Substitutions in a nanobody against a Bacillus PLAT domain-containing protein

The starting design is a 118-residue nanobody whose three binding loops, the CDRs, lie across strands and neighbouring loops of a PLAT domain-containing protein from Bacillus.

Starting design: EVQLVESGGGLVQPGGSLRLSCTASGMKYIVFIMGWYRQAPGNQRELAATINFFDITNYADSVKGRFTISRDKNTVYLQMNSLKPEDTAVYYCHLEEFPRGGGSDEYWGQGTQVTVSS

Target, possibly one domain of the protein: MGYYVDFKTGTVKDSGTDATVTLVIQDEQNKPHRFEISDTNGNCFESGSYTSFSLHPANDLGNINTINVSHDNTGTNPGWYLEFVIIRKDGEYWSFPYSGWISQNTSLSISLEKFPLPLSSNTIIKEIPKPKEEGLS

The predicted pose of the binder on its target:
Amino acid sequence: MGYYVDFKTGTVKDSGTDATVTLVIQDEQNKPHRFEISDTNGNCFESGSYTSFSLHPANDLGNINTINVSHDNTGTNPGWYLEFVIIRKDGEYWSFPYSGWISQNTSLSISLEKFPLPLSSNTIIKEIPKPKEEGLS
Amino acid sequence: EVQLVESGGGLVQPGGSLRLSCTASGMKYIVFIMGWYRQAPGNQRELAATINFFDITNYADSVKGRFTISRDKNTVYLQMNSLKPEDTAVYYCHLEEFPRGGGSDEYWGQGTQVTVSS
Repeated sequence: MGYYVDFKTGTVKDSGTDATVTLVIQDEQNKPHRFEISDTNGNCFESGSYTSFSLHPANDLGNINTINVSHDNTGTNPGWYLEFVIIRKDGEYWSFPYSGWISQNTSLSISLEKFPLPLSSNTIIKEIPKPKEEGLS
Repeated sequence: EVQLVESGGGLVQPGGSLRLSCTASGMKYIVFIMGWYRQAPGNQRELAATINFFDITNYADSVKGRFTISRDKNTVYLQMNSLKPEDTAVYYCHLEEFPRGGGSDEYWGQGTQVTVSS
């Protein structure tokens, strides 16, 4: 089952983290699915980075409305400024905006809600989704 | 394709103001970050300000309280007040779009010169 998660880290100095990140996805039945995001290169969450990871849940997660993002506060300057998270599967796309810190001084764990579209009259661009396989058959 | 058209640069005295604008034509995606970066001679290009698709803004410490980024649809503005000689740089409009298929697409404007000199 081909899921991906994308993390956009903030662009200012010290936005990045070397801490171990945990993602929890609530599936359509509100069952949690936990993923530890390994930093295989030691730079996956550098300031300004946009980094993608493959996820392999046992079952289809359905529509995703809520996630939790946390880190273990390890390493030097472990605070992390997270702009947003995107989860993708077969052209499905769930965005979770935050634009905030995950740190000892704020919270080491945050819950994020899916961005409902359209959000504001200042939204100017029609989303161009990739077709799902089922939609193309 | 996406094109970024900048305007508003120029010469101004210390303490003065300028307003930069950048219009992005051909944008395709609703998840994006727009912003302004600047580069003084001999320095690396550095962030000045960003605004995302939620209209959440972010500023470099060196410009907080003096610069304001805003957006009206596909046009982003940088209002620069209380300008200092240290703000002299080429200012580049930047767009990062996030397609549904993954990855990101980045675009840069040609740059507009801002010179703060008495």

All structures and binding effects here are computed, not measured. Numbering runs sequentially along each chain and follows no antibody scheme.

In CDR1, binder V31 and I33 rest on target F84. In CDR2, binder N52 hydrogen-bonds to target S99, while binder F53 and F54 meet target F115. In CDR3, binder E96 and R100 form salt bridges with target K8 and E127, respectively. Every substitution is in the binder, and each variant is compared with the baseline, the best design so far.

What does F98L do, given that this CDR3 ring lies against target K8, Y50 and F84?

Prediction: The variant is less likely to bind, by the model, and has no reliable pose. Leucine is still hydrophobic, but probably cannot match a flat ring against two aromatics and a lysine chain. The starting design remains the baseline.

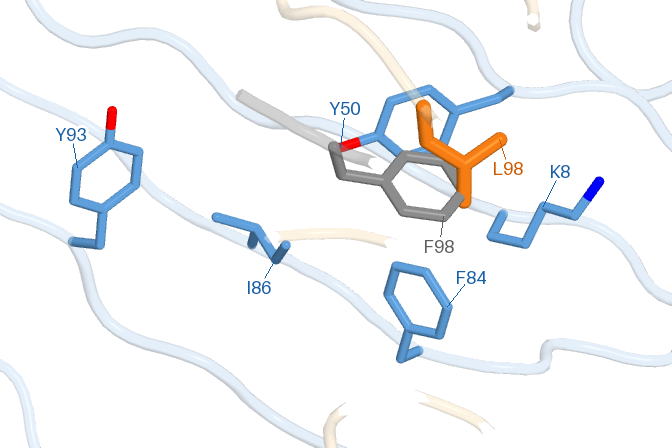
F98L, with the old side chain in gray, the new one in orange, and target K8, Y50, F84, I86 and Y93 in blue. Here and below, any dashes link polar atoms that lie close in one sampled model; only those that persist from model to model count as bonds in the text.

What about E96Y, at the CDR3 glutamate paired with target K8?

Prediction: Binding becomes far less likely in the model, so E96 stays. No dependable pose emerges, but tyrosine lacks the negative charge, making the lost salt bridge a likely cause.

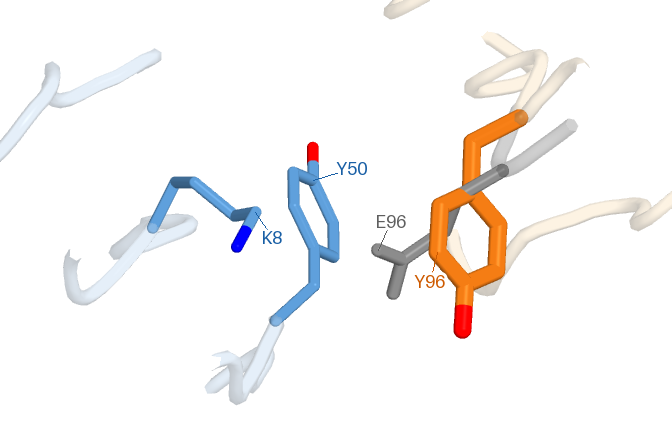
E96Y beside target K8 and Y50.

The backbone of binder G101 hydrogen-bonds to target R88. How does G101Y fare?

Prediction: The model finds it less likely to bind and cannot place it with confidence. A backbone bond needs no particular side chain, so the bulky ring may instead crowd or reshape CDR3. The baseline holds.

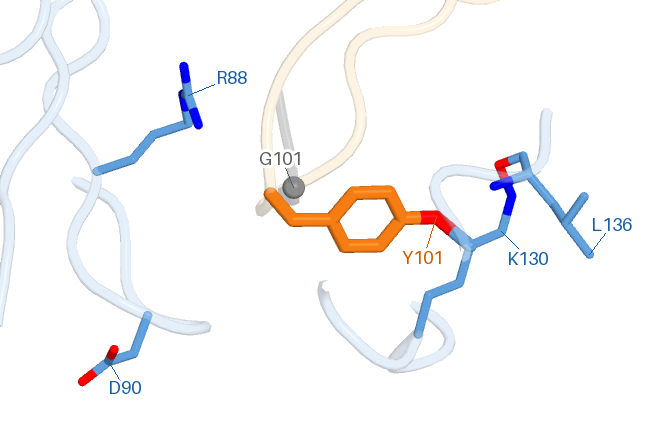
G101Y with target R88, D90, K130 and L136.

Next door, binder G102 only grazes target D6 and R88. What follows from G102R?

Prediction: This variant is less likely to bind, by the model, and is dropped. Arginine might be repelled by target R88, though the pose is too uncertain to tell.

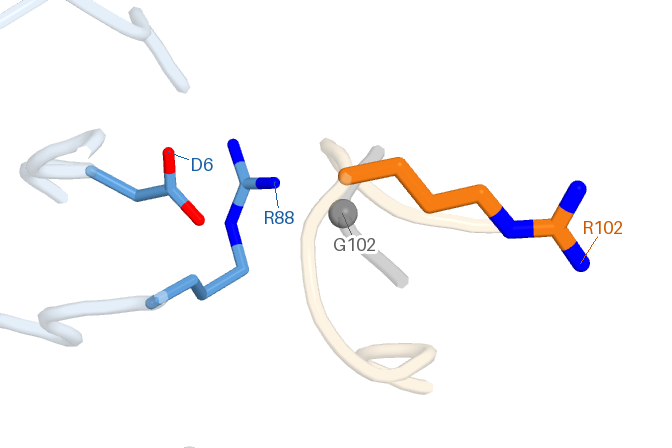
G102R laid onto the earlier design's pose, near target D6 and R88.

What happens with S104P, where the CDR3 serine leans on target Y50?

Prediction: The modelled chance of binding falls, and serine stays. No clear pose results. Proline restricts the backbone, perhaps in a shape that does not suit this loop.

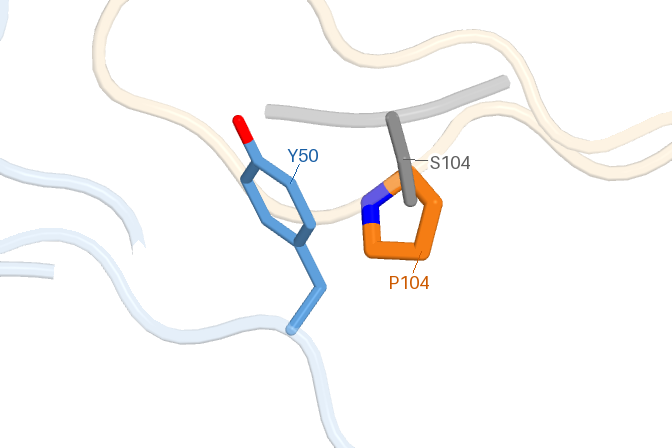
S104P beside target Y50.

In CDR1, F32 touches target I125. What does F32M do?

Prediction: By the model, binding is far less likely, with no trustworthy pose. Flexible methionine may fail to support the loop as the rigid ring does. F32 is retained.

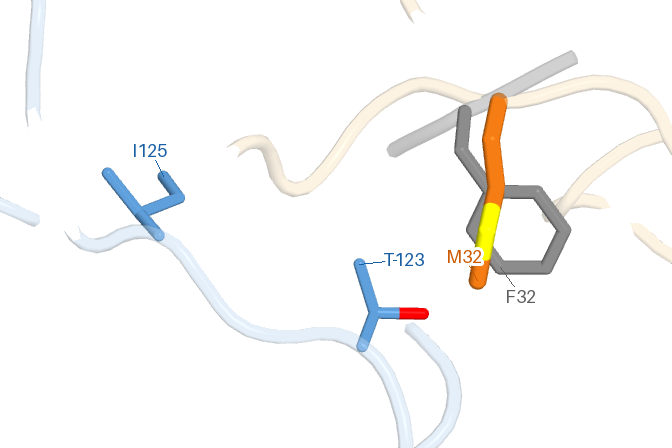
F32M with target T123 and I125.

How about G102D, which puts an acid at the glycine that skims target D6 and R88?

Prediction: The variant is about as likely to bind as the baseline, by the model, and is not adopted. The aspartate finds no lasting partner, and the pose shifts. Binder P99 gains contact with target R88 and I128, but the backbone bond to target R88 is among the contacts lost, and binder R100 nears the like-charged target K8. Gains and losses may cancel.

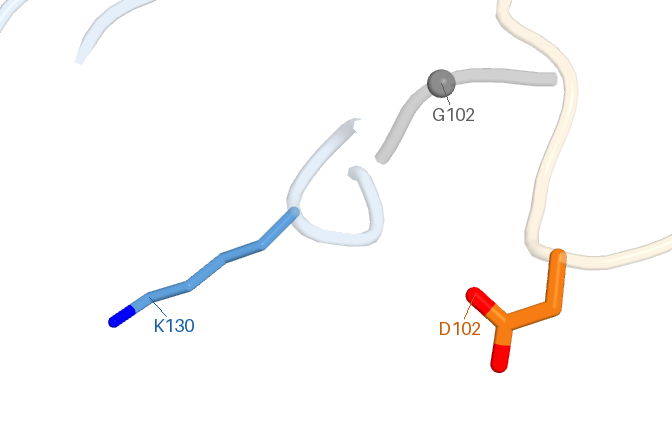
G102D near target K130, with the old binder laid onto the new pose.

Binder I30 sits against target L117, I125 and E127, with a backbone bond to the last. Binder R100 rests on target Y93 and pairs with target E127. What comes of I30Y/R100E?

Prediction: The pair leaves the nanobody less likely to bind in the model, without a settled pose, and both are discarded. Charge reversal beside target E127 could be responsible, as could the larger residue in CDR1.

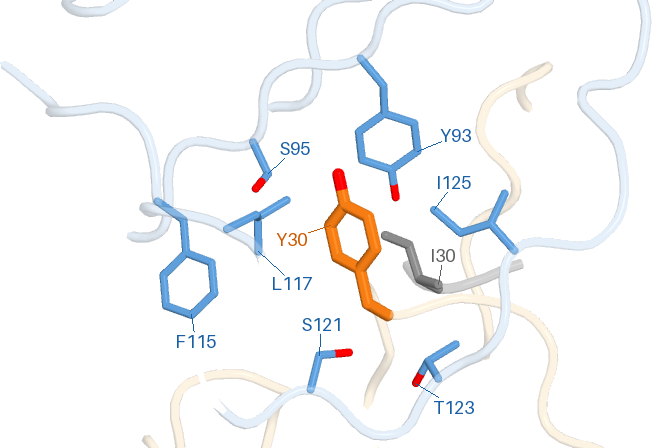
I30Y among target Y93, F115, L117 and I125.

And F32I/G103Q, replacing the ring on target I125 and a CDR3 glycine that just brushes target Y50?

Prediction: The model rates this far less likely to bind and gives no reliable placement, so the baseline stands. As with F32M, losing the ring is a plausible cause, but the glutamine may contribute.

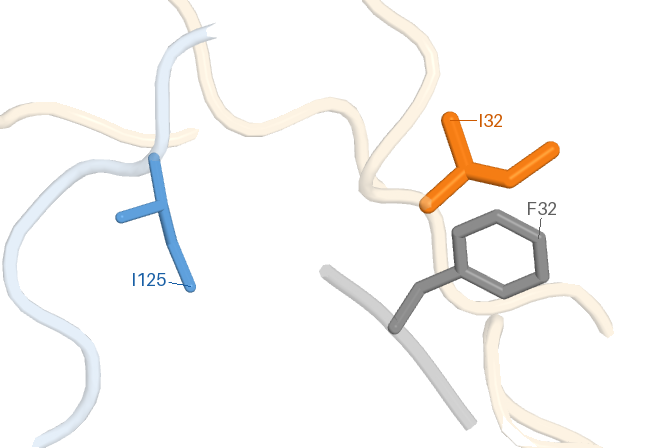
F32I beside target I125.

In CDR2, F54 lies on target P97 and F115. What does F54W bring?

Prediction: The variant is far more likely to bind, by the model, and becomes the baseline. Tryptophan keeps both contacts and adds target F84 and P131, its larger ring probably covering this hydrophobic patch more fully. The pose shifts: binder N58 meets target Y81, and binder R100 bonds to the backbone of target P118, while binder I30 and S104 leave target L117 and Y50.

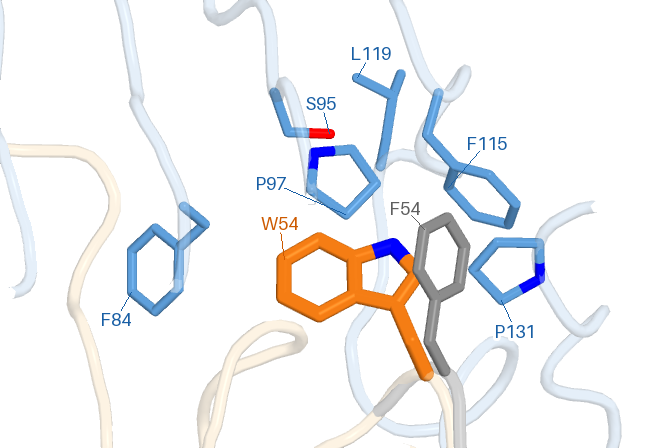
F54W among target F84, S95, P97, F115 and P131.

Binder F32 now touches target I128, and binder N58 rests on target Y81. How does F32L/N58L fare?

Prediction: Binding is far less likely, according to the model, and neither substitution is kept. The pose is unresolved. Every replacement of F32 so far accompanies a large setback, although removing the polar group at 58 could also matter.

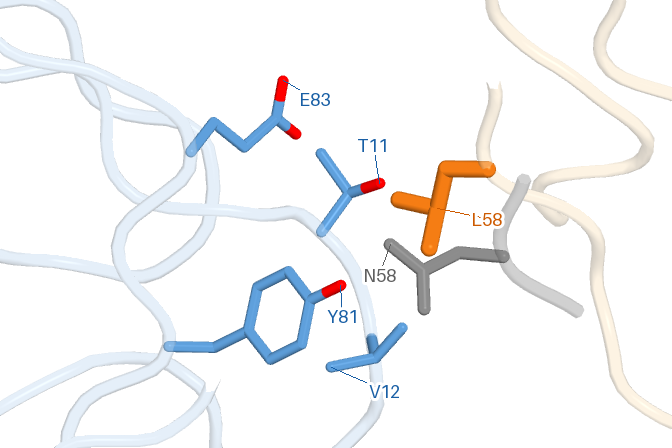
N58L with target T11, V12, Y81 and E83.

What of D55Y/G101A, changing a CDR2 aspartate that scarcely reaches target K130 and the glycine whose backbone bonds to target R88?

Prediction: Together they make the nanobody more likely to bind, by the model, and both enter the baseline. Binder Y55 lies against target I128, K130 and P131, and binder A101 preserves the backbone bond. Binder F32 and F53 lose target I128 and F115, respectively. The tyrosine may supply useful nonpolar surface and the alanine may steady CDR3, but their contributions cannot be separated.

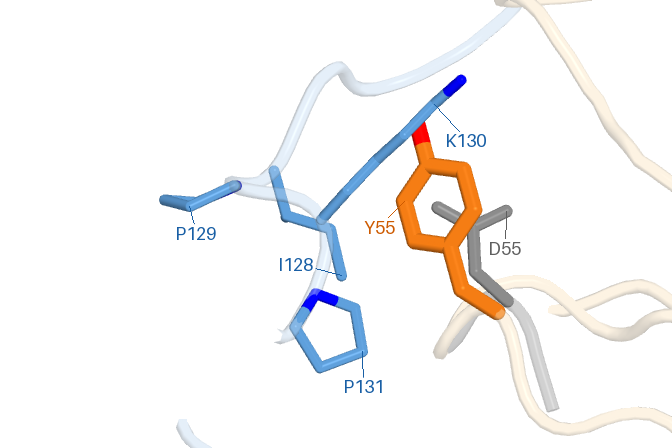
D55Y with target I128, P129, K130 and P131.

In this baseline, I33 of CDR1 contacts target K8. What does I33M do?

Prediction: The model makes it far less likely to bind and finds no convincing pose. The site may need isoleucine's compact hydrophobic shape, which the longer methionine lacks. I33 stays.

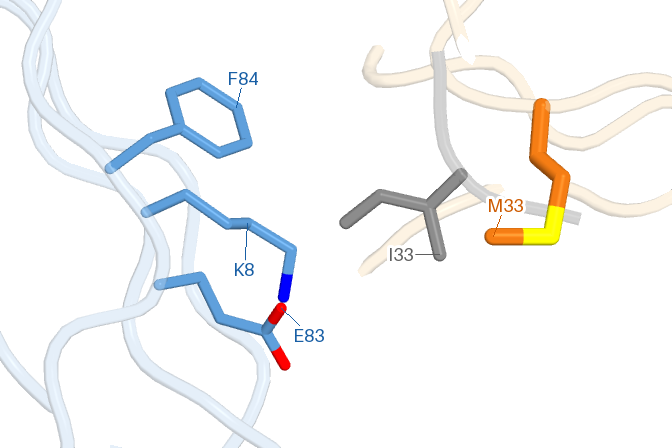
I33M with target K8, E83 and F84.

What if G102S adds a small polar side chain at the glycine bordering target D6 and R88?

Prediction: Computed binding becomes far less likely, so glycine remains. Serine makes no stable contact, and the pose shifts, separating binder M27, V31 and L47 from target I125, Y93 and V12. The contacts do not explain why aspartate is tolerated on the earlier baseline while serine costs so much here.

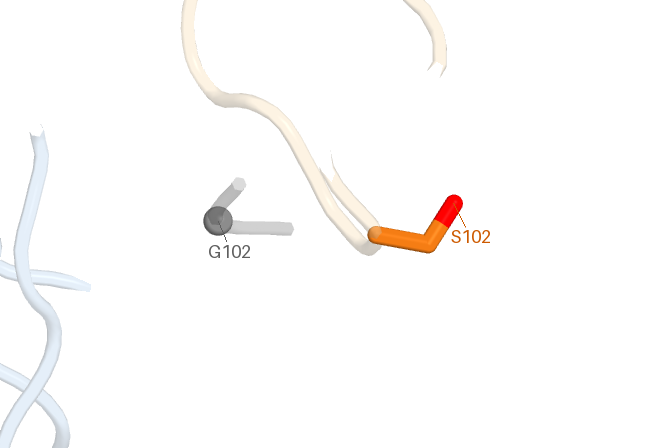
G102S, with the old binder laid onto the new pose and no target residue close enough to draw.

Binder N58 now hydrogen-bonds to target Y81 and E83 and presses against that tyrosine. What results from N58T?

Prediction: This variant is more likely to bind, by the model, and takes over as the baseline. Threonine keeps both interactions with target Y81 but gives up target E83. Binder Y37, in the framework, gains packing and a hydrogen bond with target T11, while binder M27 leaves target I125. The shorter side chain may let the framework settle closer.

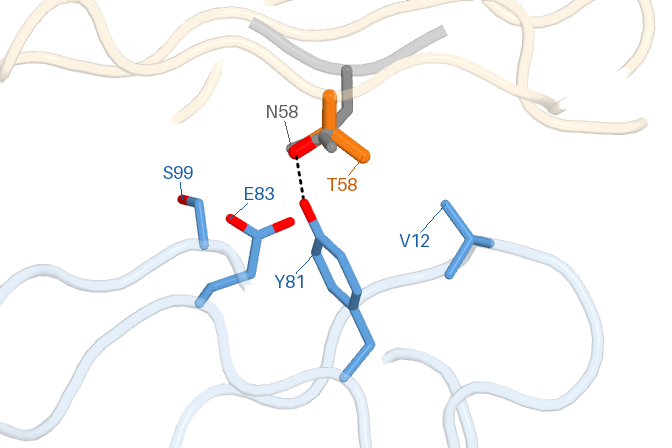
N58T with target V12, Y81, E83 and S99.

Binder W54 now covers target F84, S95, P97 and F115. What does the reversion W54F do in this setting?

Prediction: By the model, the variant is far less likely to bind, and W54 stays. Phenylalanine reaches only target P97 and F115, supporting the inference that tryptophan's wider coverage matters.

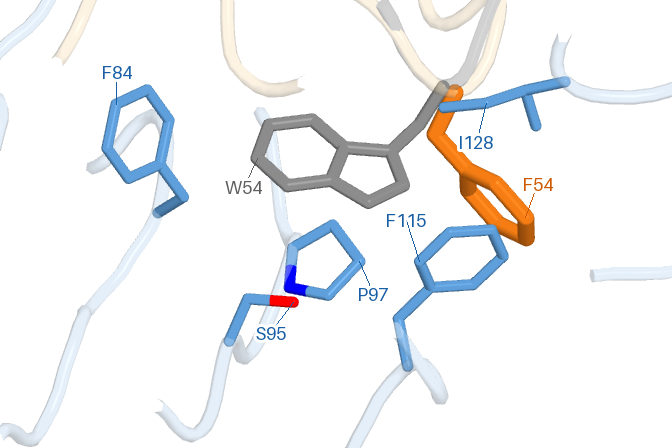
W54F among target F84, S95, P97, F115 and I128.

With binder I33 now touching target E83 and F84 as well as K8, how does I33M fare?

Prediction: Again the model judges binding far less likely and offers no firm pose, so the baseline is unchanged. The apparent shape preference holds in both backgrounds.

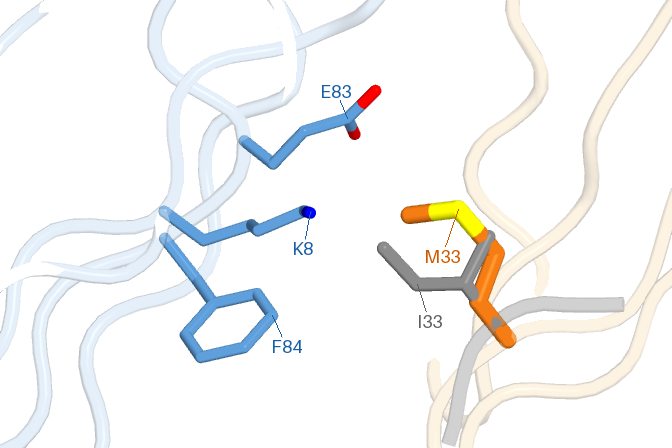
I33M laid onto the earlier design's pose, with target K8, E83 and F84.

And I33T, which puts a smaller, polar, branched residue where isoleucine meets target K8, E83 and F84?

Prediction: It is far less likely to bind, by the model, and is set aside. Threonine loses target K8 and hardly reaches the other two. Branching alone seems insufficient without isoleucine's hydrophobic bulk.

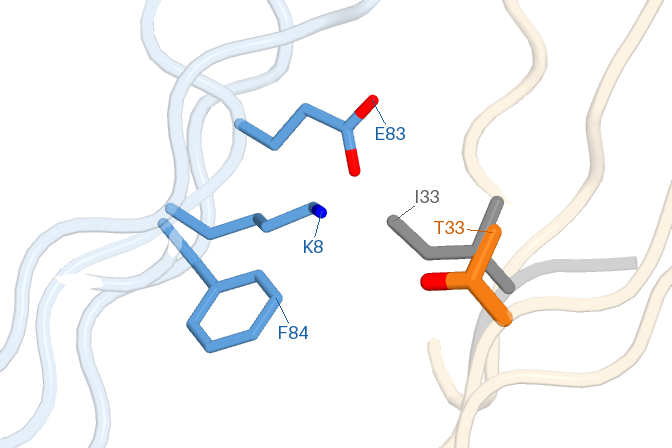
I33T with target K8, E83 and F84.

The best design overall carries F54W/D55Y/N58T/G101A. By the model, it is far more likely to bind than the starting design, and its interface is predicted with confidence.

Final design: EVQLVESGGGLVQPGGSLRLSCTASGMKYIVFIMGWYRQAPGNQRELAATINFWYITTYADSVKGRFTISRDKNTVYLQMNSLKPEDTAVYYCHLEEFPRAGGSDEYWGQGTQVTVSS

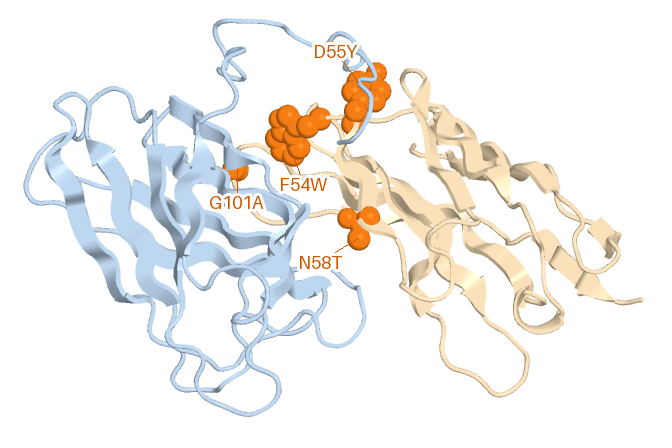
The final complex, with the target in pale blue, the binder in pale orange and the side chains that differ from the start as orange spheres.

What, then, does this target want from a binder? In CDR2, the predictions most clearly favor tryptophan at 54, spread over target F84, S95, P97 and F115, and they also favor a small hydrogen-bonding threonine at 58, against target Y81. Binder Y55, on the target loop from I128 to P131, and binder A101, by target R88, are supported only as a pair. Around target K8 and F84, the predictions favor keeping the binder's isoleucine at 33, acid at 96 and aromatic ring at 98.

They also favor leaving binder F32 and G102 alone, although neither is a main contact in the final interface. They argue against a longer or more polar residue at binder position 33, an aliphatic one at 32, and tyrosine at 101, arginine or serine at 102, or proline at 104.